# Nanobody replacements against an XRE family transcriptional regulator

The target is an XRE family transcriptional regulator from Monoglobus pectinilyticus, possibly a single domain of it.

Target sequence: MIKIYTQFIRERIAKLRTQENISARELGFRLGQSGGYINSIENGNSLPSLRGFLNICEYFQITPHEFFNEDIEYPKILHDIMSGCSDLDKETLDSILVLINKINK

Starting nanobody, numbered sequentially along the chain: QVQLVESGGGLVQAGGSLRLSCAASGRTSSISHMGWFRQAPGKERESVAAINWSDGSTHYADSVKGRFTISRDNSKNTVYLQMNSLKPEDTAVYYCAAALRSLFGFPPVYKYWGQGTQVTVSS

Predicted complex (target, then binder):
Amino acid sequence: MIKIYTQFIRERIAKLRTQENISARELGFRLGQSGGYINSIENGNSLPSLRGFLNICEYFQITPHEFFNEDIEYPKILHDIMSGCSDLDKETLDSILVLINKINK
Amino acid sequence: QVQLVESGGGLVQAGGSLRLSCAASGRTSSISHMGWFRQAPGKERESVAAINWSDGSTHYADSVKGRFTISRDNSKNTVYLQMNSLKPEDTAVYYCAAALRSLFGFPPVYKYWGQGTQVTVSS
Repeated sequence: MIKIYTQFIRERIAKLRTQENISARELGFRLGQSGGYINSIENGNSLPSLRGFLNICEYFQITPHEFFNEDIEYPKILHDIMSGCSDLDKETLDSILVLINKINK
Repeated sequence: QVQLVESGGGLVQAGGSLRLSCAASGRTSSISHMGWFRQAPGKERESVAAINWSDGSTHYADSVKGRFTISRDNSKNTVYLQMNSLKPEDTAVYYCAAALRSLFGFPPVYKYWGQGTQVTVSS
């Protein structure tokens, strides 16, 4: 539970953008900010405002809760998997769960 | 998943006109806004014009008001930028972008972007 949140925010933004193959400079431009905006955050020179942070979450299509969930390596991928499963019946979901359990063994 | 393809860029004399087009494909039902942005070499990317997909309202940068018009085709997922009275300072790469519905009610965050089309206005 004890975590340096400023360090986590910096590292999480870098992870999320590199998972999508986007440079810090291009992400800054896509957020309506300068080309140095994301680099300044990632280098520890600044923090995003609350609004800036929420815009980053919106860009990556995750909630703030999902952003801060340190147990999730790939929050967007996991979010999309859960969405894709929402219409599946129980028999199909049980089959998927069996497969996941076999993979994890 | 939204793909955007721009067209219509080129070289034009000052005072001339160009019309840019942007065709959207893929999961377009979730688009809340489409807009045009531009970026000149060594400069920040700036918003030029935007259109709200639900109510058709439009917004323009002060530098282009009265000269540029954003519009959409009612039957297609296509937006246009009509650029009139072009000036050398309008020279830039122009990008089409699409935003999805916002959870927070903030101004749109544009997730999907086209490759850009060059507009060059000679004096």

All structures and binding changes described here are computational predictions, not experimental observations.

## F106L/Y110F

In the binder's CDR3 loop, F106 rests against target R51 and L54, while Y110 grazes target R30 and Y59. This candidate is predicted to bind more weakly than the starting design, which remains the baseline. It has no reliable modelled placement, so the cause is unclear.

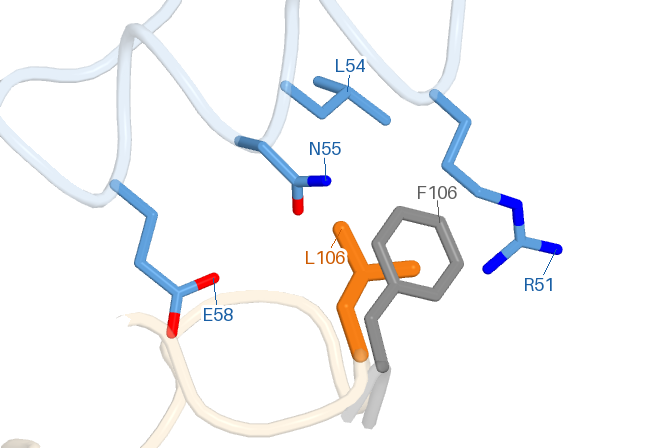
F106L near target R51, L54 and E58, with the old side chain gray, the new one orange and target residues blue. Dashes in these pictures mark polar contacts in a single prediction; the description keeps to bonds found in a majority of the models.

## S102M/P107D/Y110R

Binder S102 hydrogen-bonds to target E58, P107 brushes target R51, and Y110 is peripheral. Predicted affinity is lower, with no dependable pose. Methionine lacks serine's hydroxyl, which may contribute.

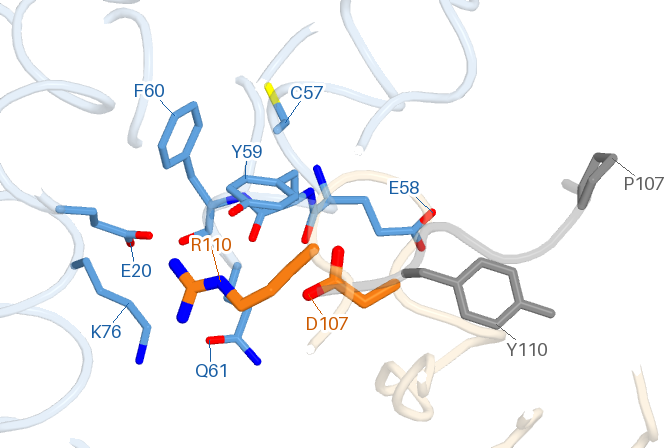
Y110R and P107D with target E20, E58 and Y59.

## L103T/F106Y/Y112N

Binder L103 hydrogen-bonds through its backbone to target E58, F106 lies on target R51 and L54, and Y112 skims target Q61. The candidate ranks worse. Its placement is uncertain, so the effects of making positions 103 and 106 more polar cannot be traced.

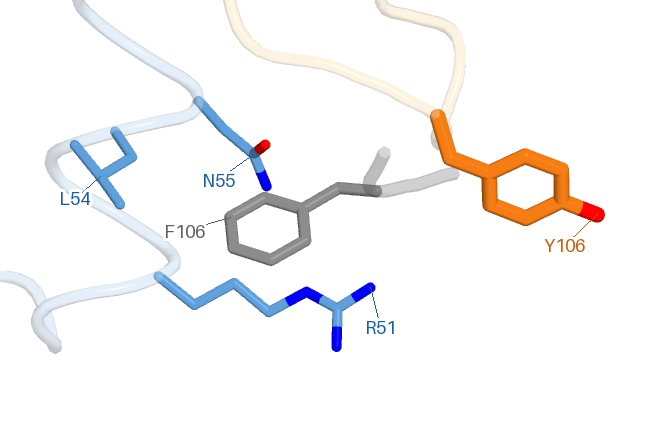
F106Y beside target R51, L54 and N55.

## F104W/P107Q/Y110R

Binder F104 sits against target L54, E58 and P64, whereas P107 and Y110 make only glancing contact. This combination is predicted to bind worse. No trustworthy pose emerges, though tryptophan may be too bulky for position 104.

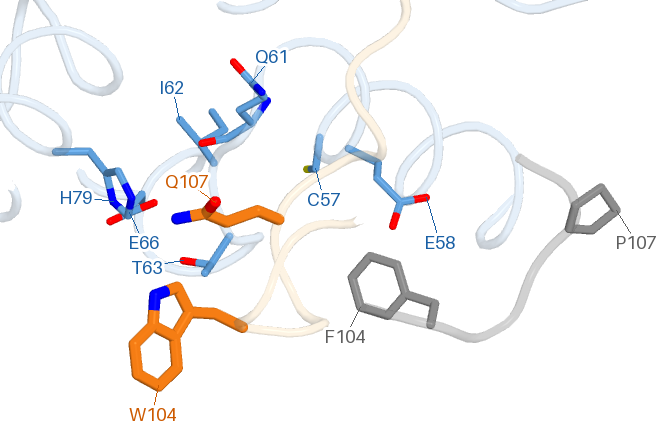
F104W and P107Q with target C57, E58 and I62.

## F104L/Y112Q

Here binder F104, on target L54, E58 and P64, shrinks to leucine, and Y112, at the edge of target Q61, becomes glutamine. Predicted affinity is lower. Without a credible pose, neither replacement can be singled out.

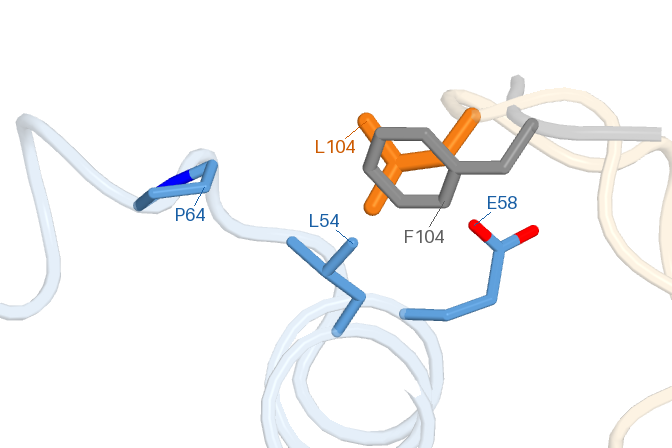
F104L beside target L54, E58 and P64.

## F104L/V109I/K111R

The same replacement at F104 now comes with two others in CDR3. Binder V109 touches target N55, E58 and Y59. Binder K111 forms a salt bridge with target E20, lies against target Y59 and hydrogen-bonds to its backbone. The candidate is predicted to bind more tightly and becomes the baseline.

L104 contacts target L54 and E58, and I109 contacts target N55 and Y59. R111 preserves lysine's interactions and reaches target Q61, although it also nears the positive target R30. Binder Y112 gains a hydrogen bond to Q61, while L103 loses its bond to E58. Arginine's broader charged group and isoleucine's extra carbon may fit this surface better, but neither is tested alone.

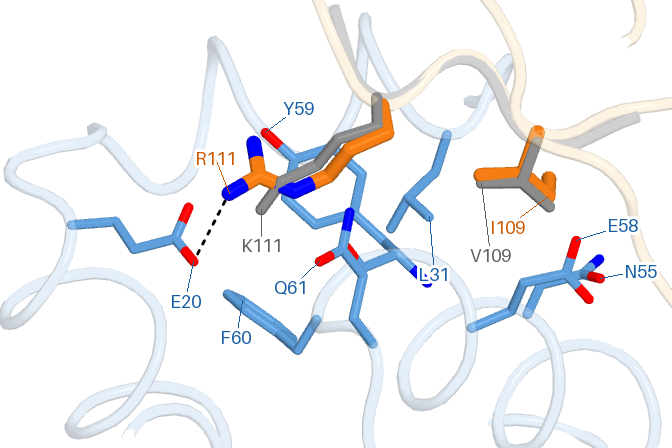
K111R and V109I with target E20, N55, Y59 and Q61.

## R101K/I109V/R111K

Binder R101 has no lasting target contact. The other replacements reverse I109, on target N55 and Y59, and R111, paired with target E20. The candidate ranks far worse and cannot be placed reliably. This suggests that L104 needs the support of I109, R111 or both, although R101K complicates the comparison.

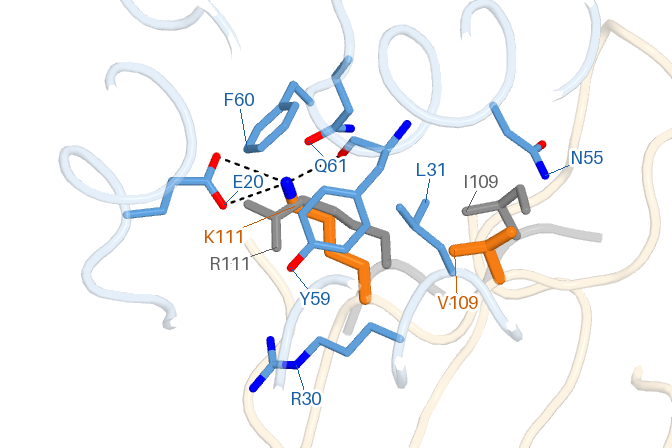
R111K and I109V with target E20, N55 and Y59.

## L100P/R101K/F106L

Binder L100 only grazes target Q61, R101 makes no stable contact, and F106 now leans on target R51. Predicted affinity is higher, and all three replacements enter the baseline.

P100 settles against target Q61, K101 brushes target E58 and Q61, and L106 lies on target L54 and E58. Binder L103 regains its backbone bond to E58 and meets target Q61 and I62, while framework E44 loses a hydrogen bond to the backbone of target G35. Proline restricts backbone motion and may hold CDR3 in a suitable shape. F106L and R101K both appear in earlier, lower-ranked candidates, so the accompanying residues seem to matter.

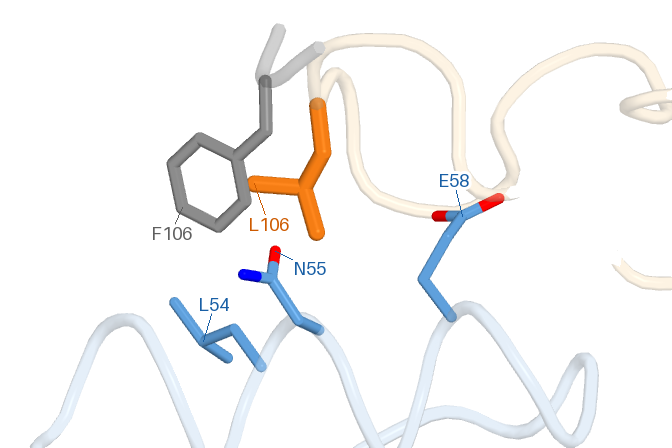
F106L beside target L54, N55 and E58.

## L104F/Y110F/R111K

Binder L104 now nestles among target L54, C57, E58, T63 and P64, with a backbone hydrogen bond to E58. Y110 remains marginal, and R111 pairs with target E20. The candidate is predicted to bind much more weakly.

F104 keeps the backbone bond but loses target L54 and T63, and binder L103 leaves target H79. Framework Q39 and E44 lose contact with target F29 and S34, respectively. K111 retains the salt bridge, so an altered fit is a likelier explanation than lost charge pairing.

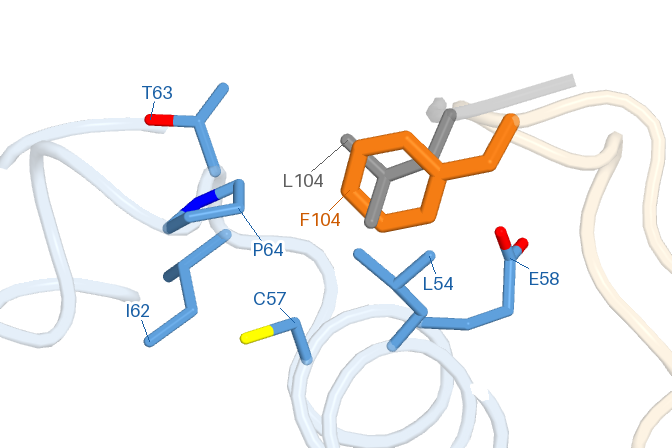
L104F among target L54, C57, E58, T63 and P64.

## S30I/P107D

Neither binder S30, in CDR1, nor P107, in CDR3, touches the target consistently in the baseline. This candidate ranks better, and both replacements are carried forward. The new residues make no lasting contact either, so contacts do not explain the gain. An indirect effect on loop shape or overall charge is possible.

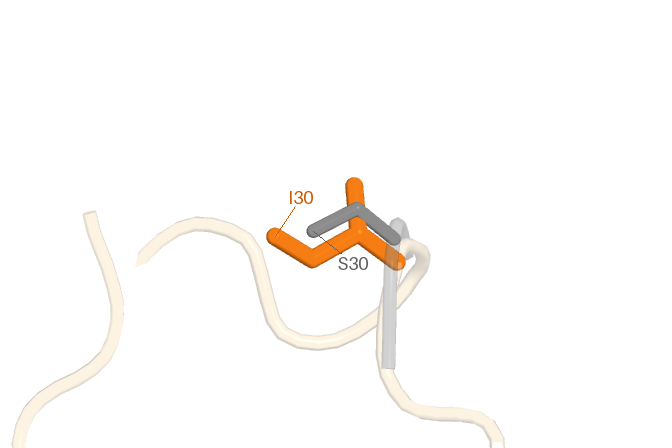
S30I, with no target residue close enough to be drawn.

## S102K/L104R/Y110I

Binder S102 hydrogen-bonds to target E58, L104 fills the patch around target L54 and P64, and Y110 skims target R30 and Y59. Predicted affinity is much lower, with no convincing pose. Positive side chains might seem suited to E58, but arginine at 104 would put a charge on a largely nonpolar patch.

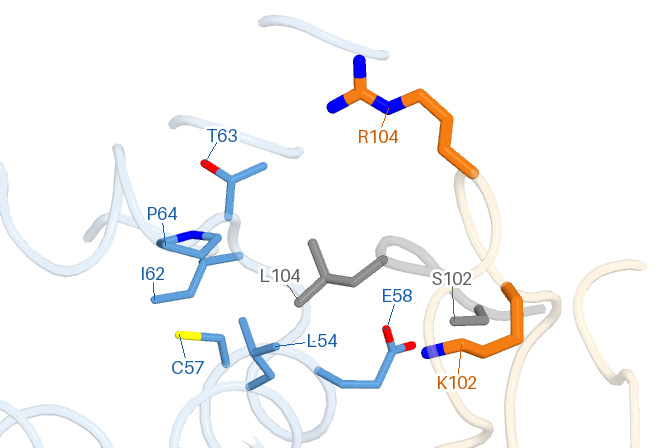
L104R and S102K near target L54, E58 and P64.

## P100K/L103Y/Y112W

Binder P100 rests on target Q61, which Y112 only brushes. Binder L103 touches target Q61, I62 and H79 and bonds through its backbone to target E58. The candidate is predicted to bind far worse.

K100 and W112 make only light contact, and Y103 has no stable contact. The unchanged binder L104 loses target C57 and E58, including its backbone bond. Removing proline or enlarging residue 103 probably displaces this stretch of the loop.

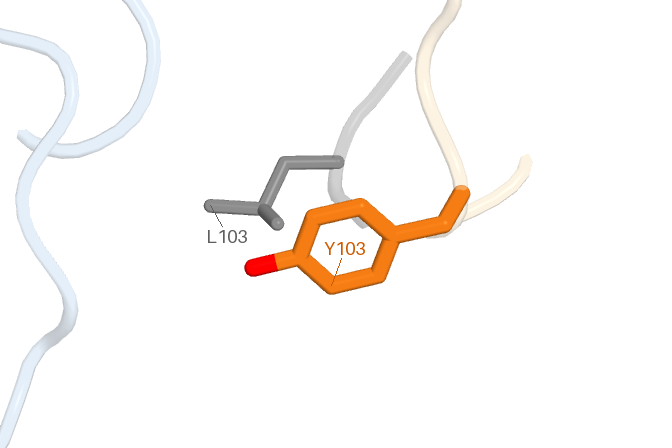
L103Y, with no target residue near enough to be shown.

## P100L/L106F/I109V

These replacements restore starting residues at binder P100 (on target Q61), L106 (on target L54 and E58) and I109 (on target N55, E58 and Y59). The candidate ranks worse.

V109 keeps the same partners, F106 trades target E58 for R51, and L100 only skims Q61. Binder L103 loses its bond to E58 and its contacts with target Q61 and I62. This mirrors the earlier gain, suggesting that P100, L106 or both help seat L103.

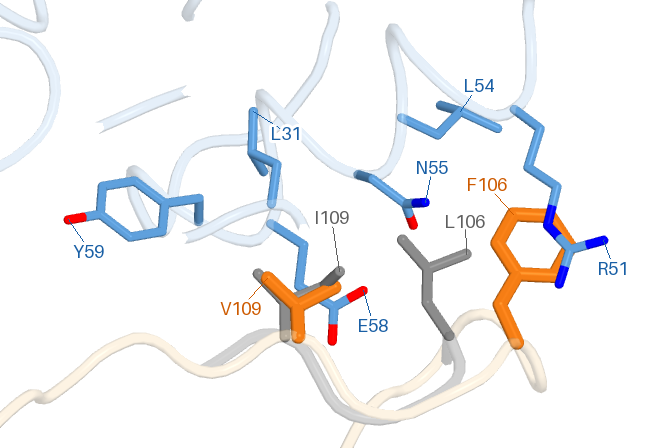
I109V and L106F with target R51, L54, N55 and Y59.

## S102N/I109F/R111I

Binder S102 bonds to target E58, I109 lies across target N55, E58 and Y59, and R111 pairs with target E20. This candidate is predicted to bind much more weakly and lacks a dependable pose. Isoleucine cannot form the salt bridge, and phenylalanine may crowd position 109.

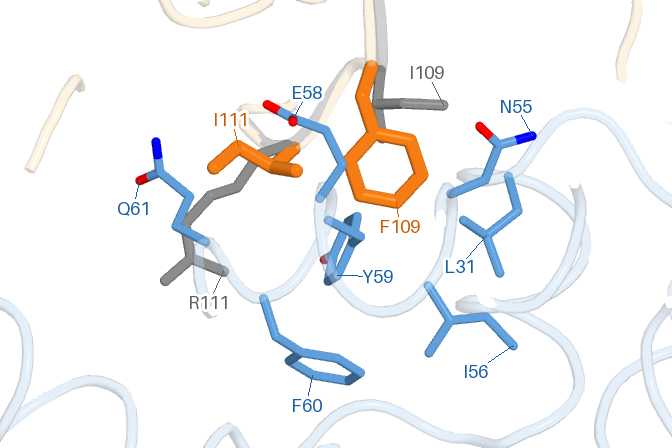
R111I and I109F with target N55, E58, Y59 and Q61.

## S102K/L104Y/Y112F

Binder S102 and L104 both hydrogen-bond to target E58, with L104 also covering the patch around target L54. Y112 just reaches target Q61. Predicted affinity is far lower.

K102 merely grazes E58, forming no salt bridge. Y104 hydrogen-bonds to the backbone of target I62 but loses target L54, C57 and P64 and the bond to E58. Binder L103 also loses contacts. A new salt bridge from binder D107 to target R51 apparently cannot offset the poorer fit.

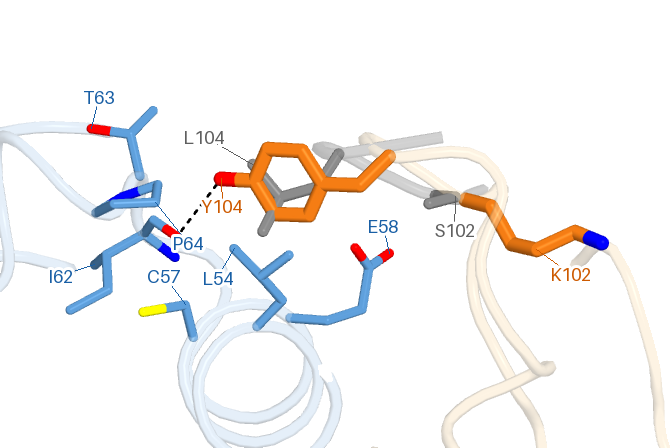
L104Y and S102K near target C57, E58, I62 and T63.

## L104D/I109S

Binder L104 and I109 provide nonpolar contact around target L54 and Y59, respectively. The candidate ranks much worse, and its placement is unresolved. Both replacements remove hydrophobic surface, and aspartate may also repel target E58.

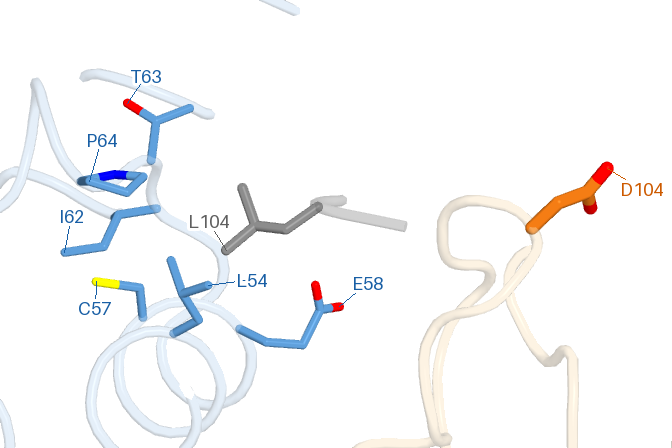
L104D near target L54, E58 and P64.

## I109D/Y110R/R111Q

Binder I109, Y110 and R111 all border target Y59, with Y110 touching only lightly and R111 also pairing with target E20. The candidate is predicted to bind far worse, with no reliable pose. Likely costs are the lost positive charge at 111 and an acid placed near target E58.

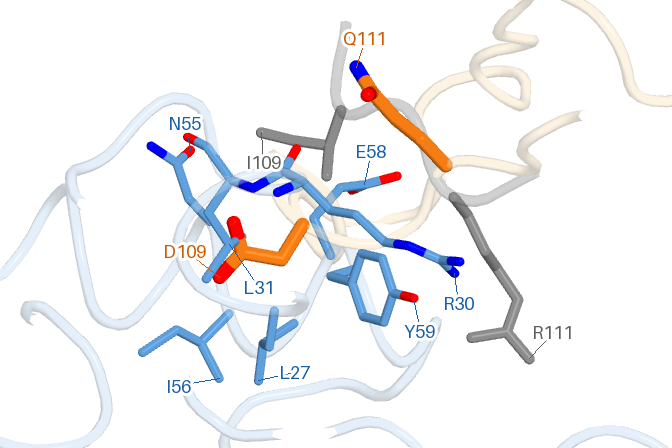
R111Q and I109D with target N55, E58 and Y59.

## P100D/I109L/R111K

Binder P100 contacts target Q61, I109 contacts target N55, E58 and Y59, and R111 pairs with target E20. Predicted affinity is much lower, and no pose is dependable. The replacements at 109 and 111 preserve chemical character but alter shape, while P100D frees the backbone and adds charge. Any could contribute.

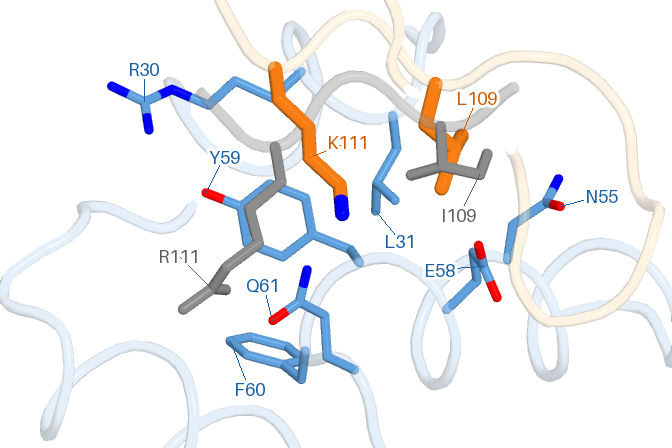
I109L and R111K with target N55, Y59 and Q61.

## W53I/L104F/R111K

Binder W53, in CDR2, has no lasting target contact. L104 occupies the patch around target L54, and R111 touches target E20, Y59 and Q61. The candidate is predicted to bind more weakly.

I53 makes no stable contact either. F104 loses target T63, K111 loses Q61, and binder L103 leaves target I62 and H79. Binder D107 again pairs with target R51, but the looser fit elsewhere seems to outweigh this.

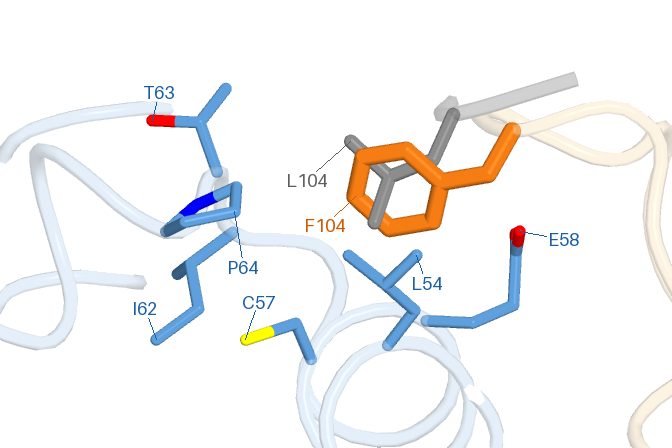
L104F beside target L54, C57, E58 and P64.

## What the predictions favor

The best design carries S30I/L100P/R101K/F104L/F106L/P107D/V109I/K111R. It ranks far better than the start, and its predicted interface is moderately confident.

Final sequence: QVQLVESGGGLVQAGGSLRLSCAASGRTSIISHMGWFRQAPGKERESVAAINWSDGSTHYADSVKGRFTISRDNSKNTVYLQMNSLKPEDTAVYYCAAAPKSLLGLDPIYRYWGQGTQVTVSS

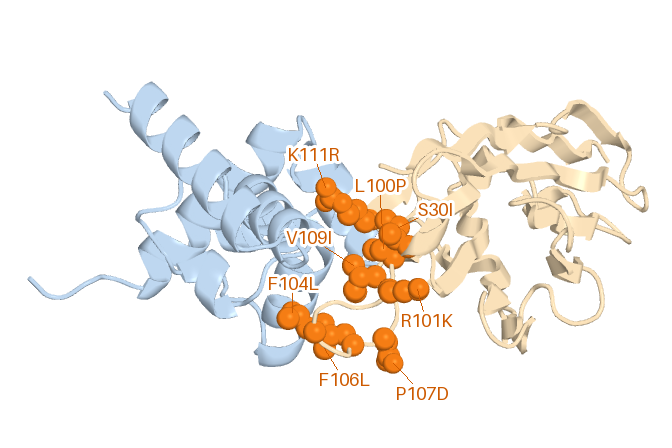
The final complex, with the target pale blue, the binder pale orange and side chains that differ from the start as orange spheres.

Because replacements always come in groups, preferences at single positions are inferences. CDR3 carries most of the modelled interface. The predictions favor aliphatic side chains there: binder L103 against target Q61, I62 and H79, L104 in the patch spanning target L54, C57, T63 and P64, L106 on target L54 and E58, and I109 on target N55 and Y59. Proline at binder position 100 may organize this loop.

The favored polar contacts are hydrogen bonds to target E58, from binder S102 and the backbones of L103 and L104, and binder R111's bonds to target E20 and the Y59 backbone. The unchanged framework adds Q39 on target F29, E44 by target S34 and G35, R45 paired with target E26, and W113 on target R30.

The predictions argue against aromatic or charged residues at binder positions 104 and 109, larger side chains at 102, and giving up arginine at 111. They also disfavor gaining a peripheral salt bridge at the expense of the close fit around target E58.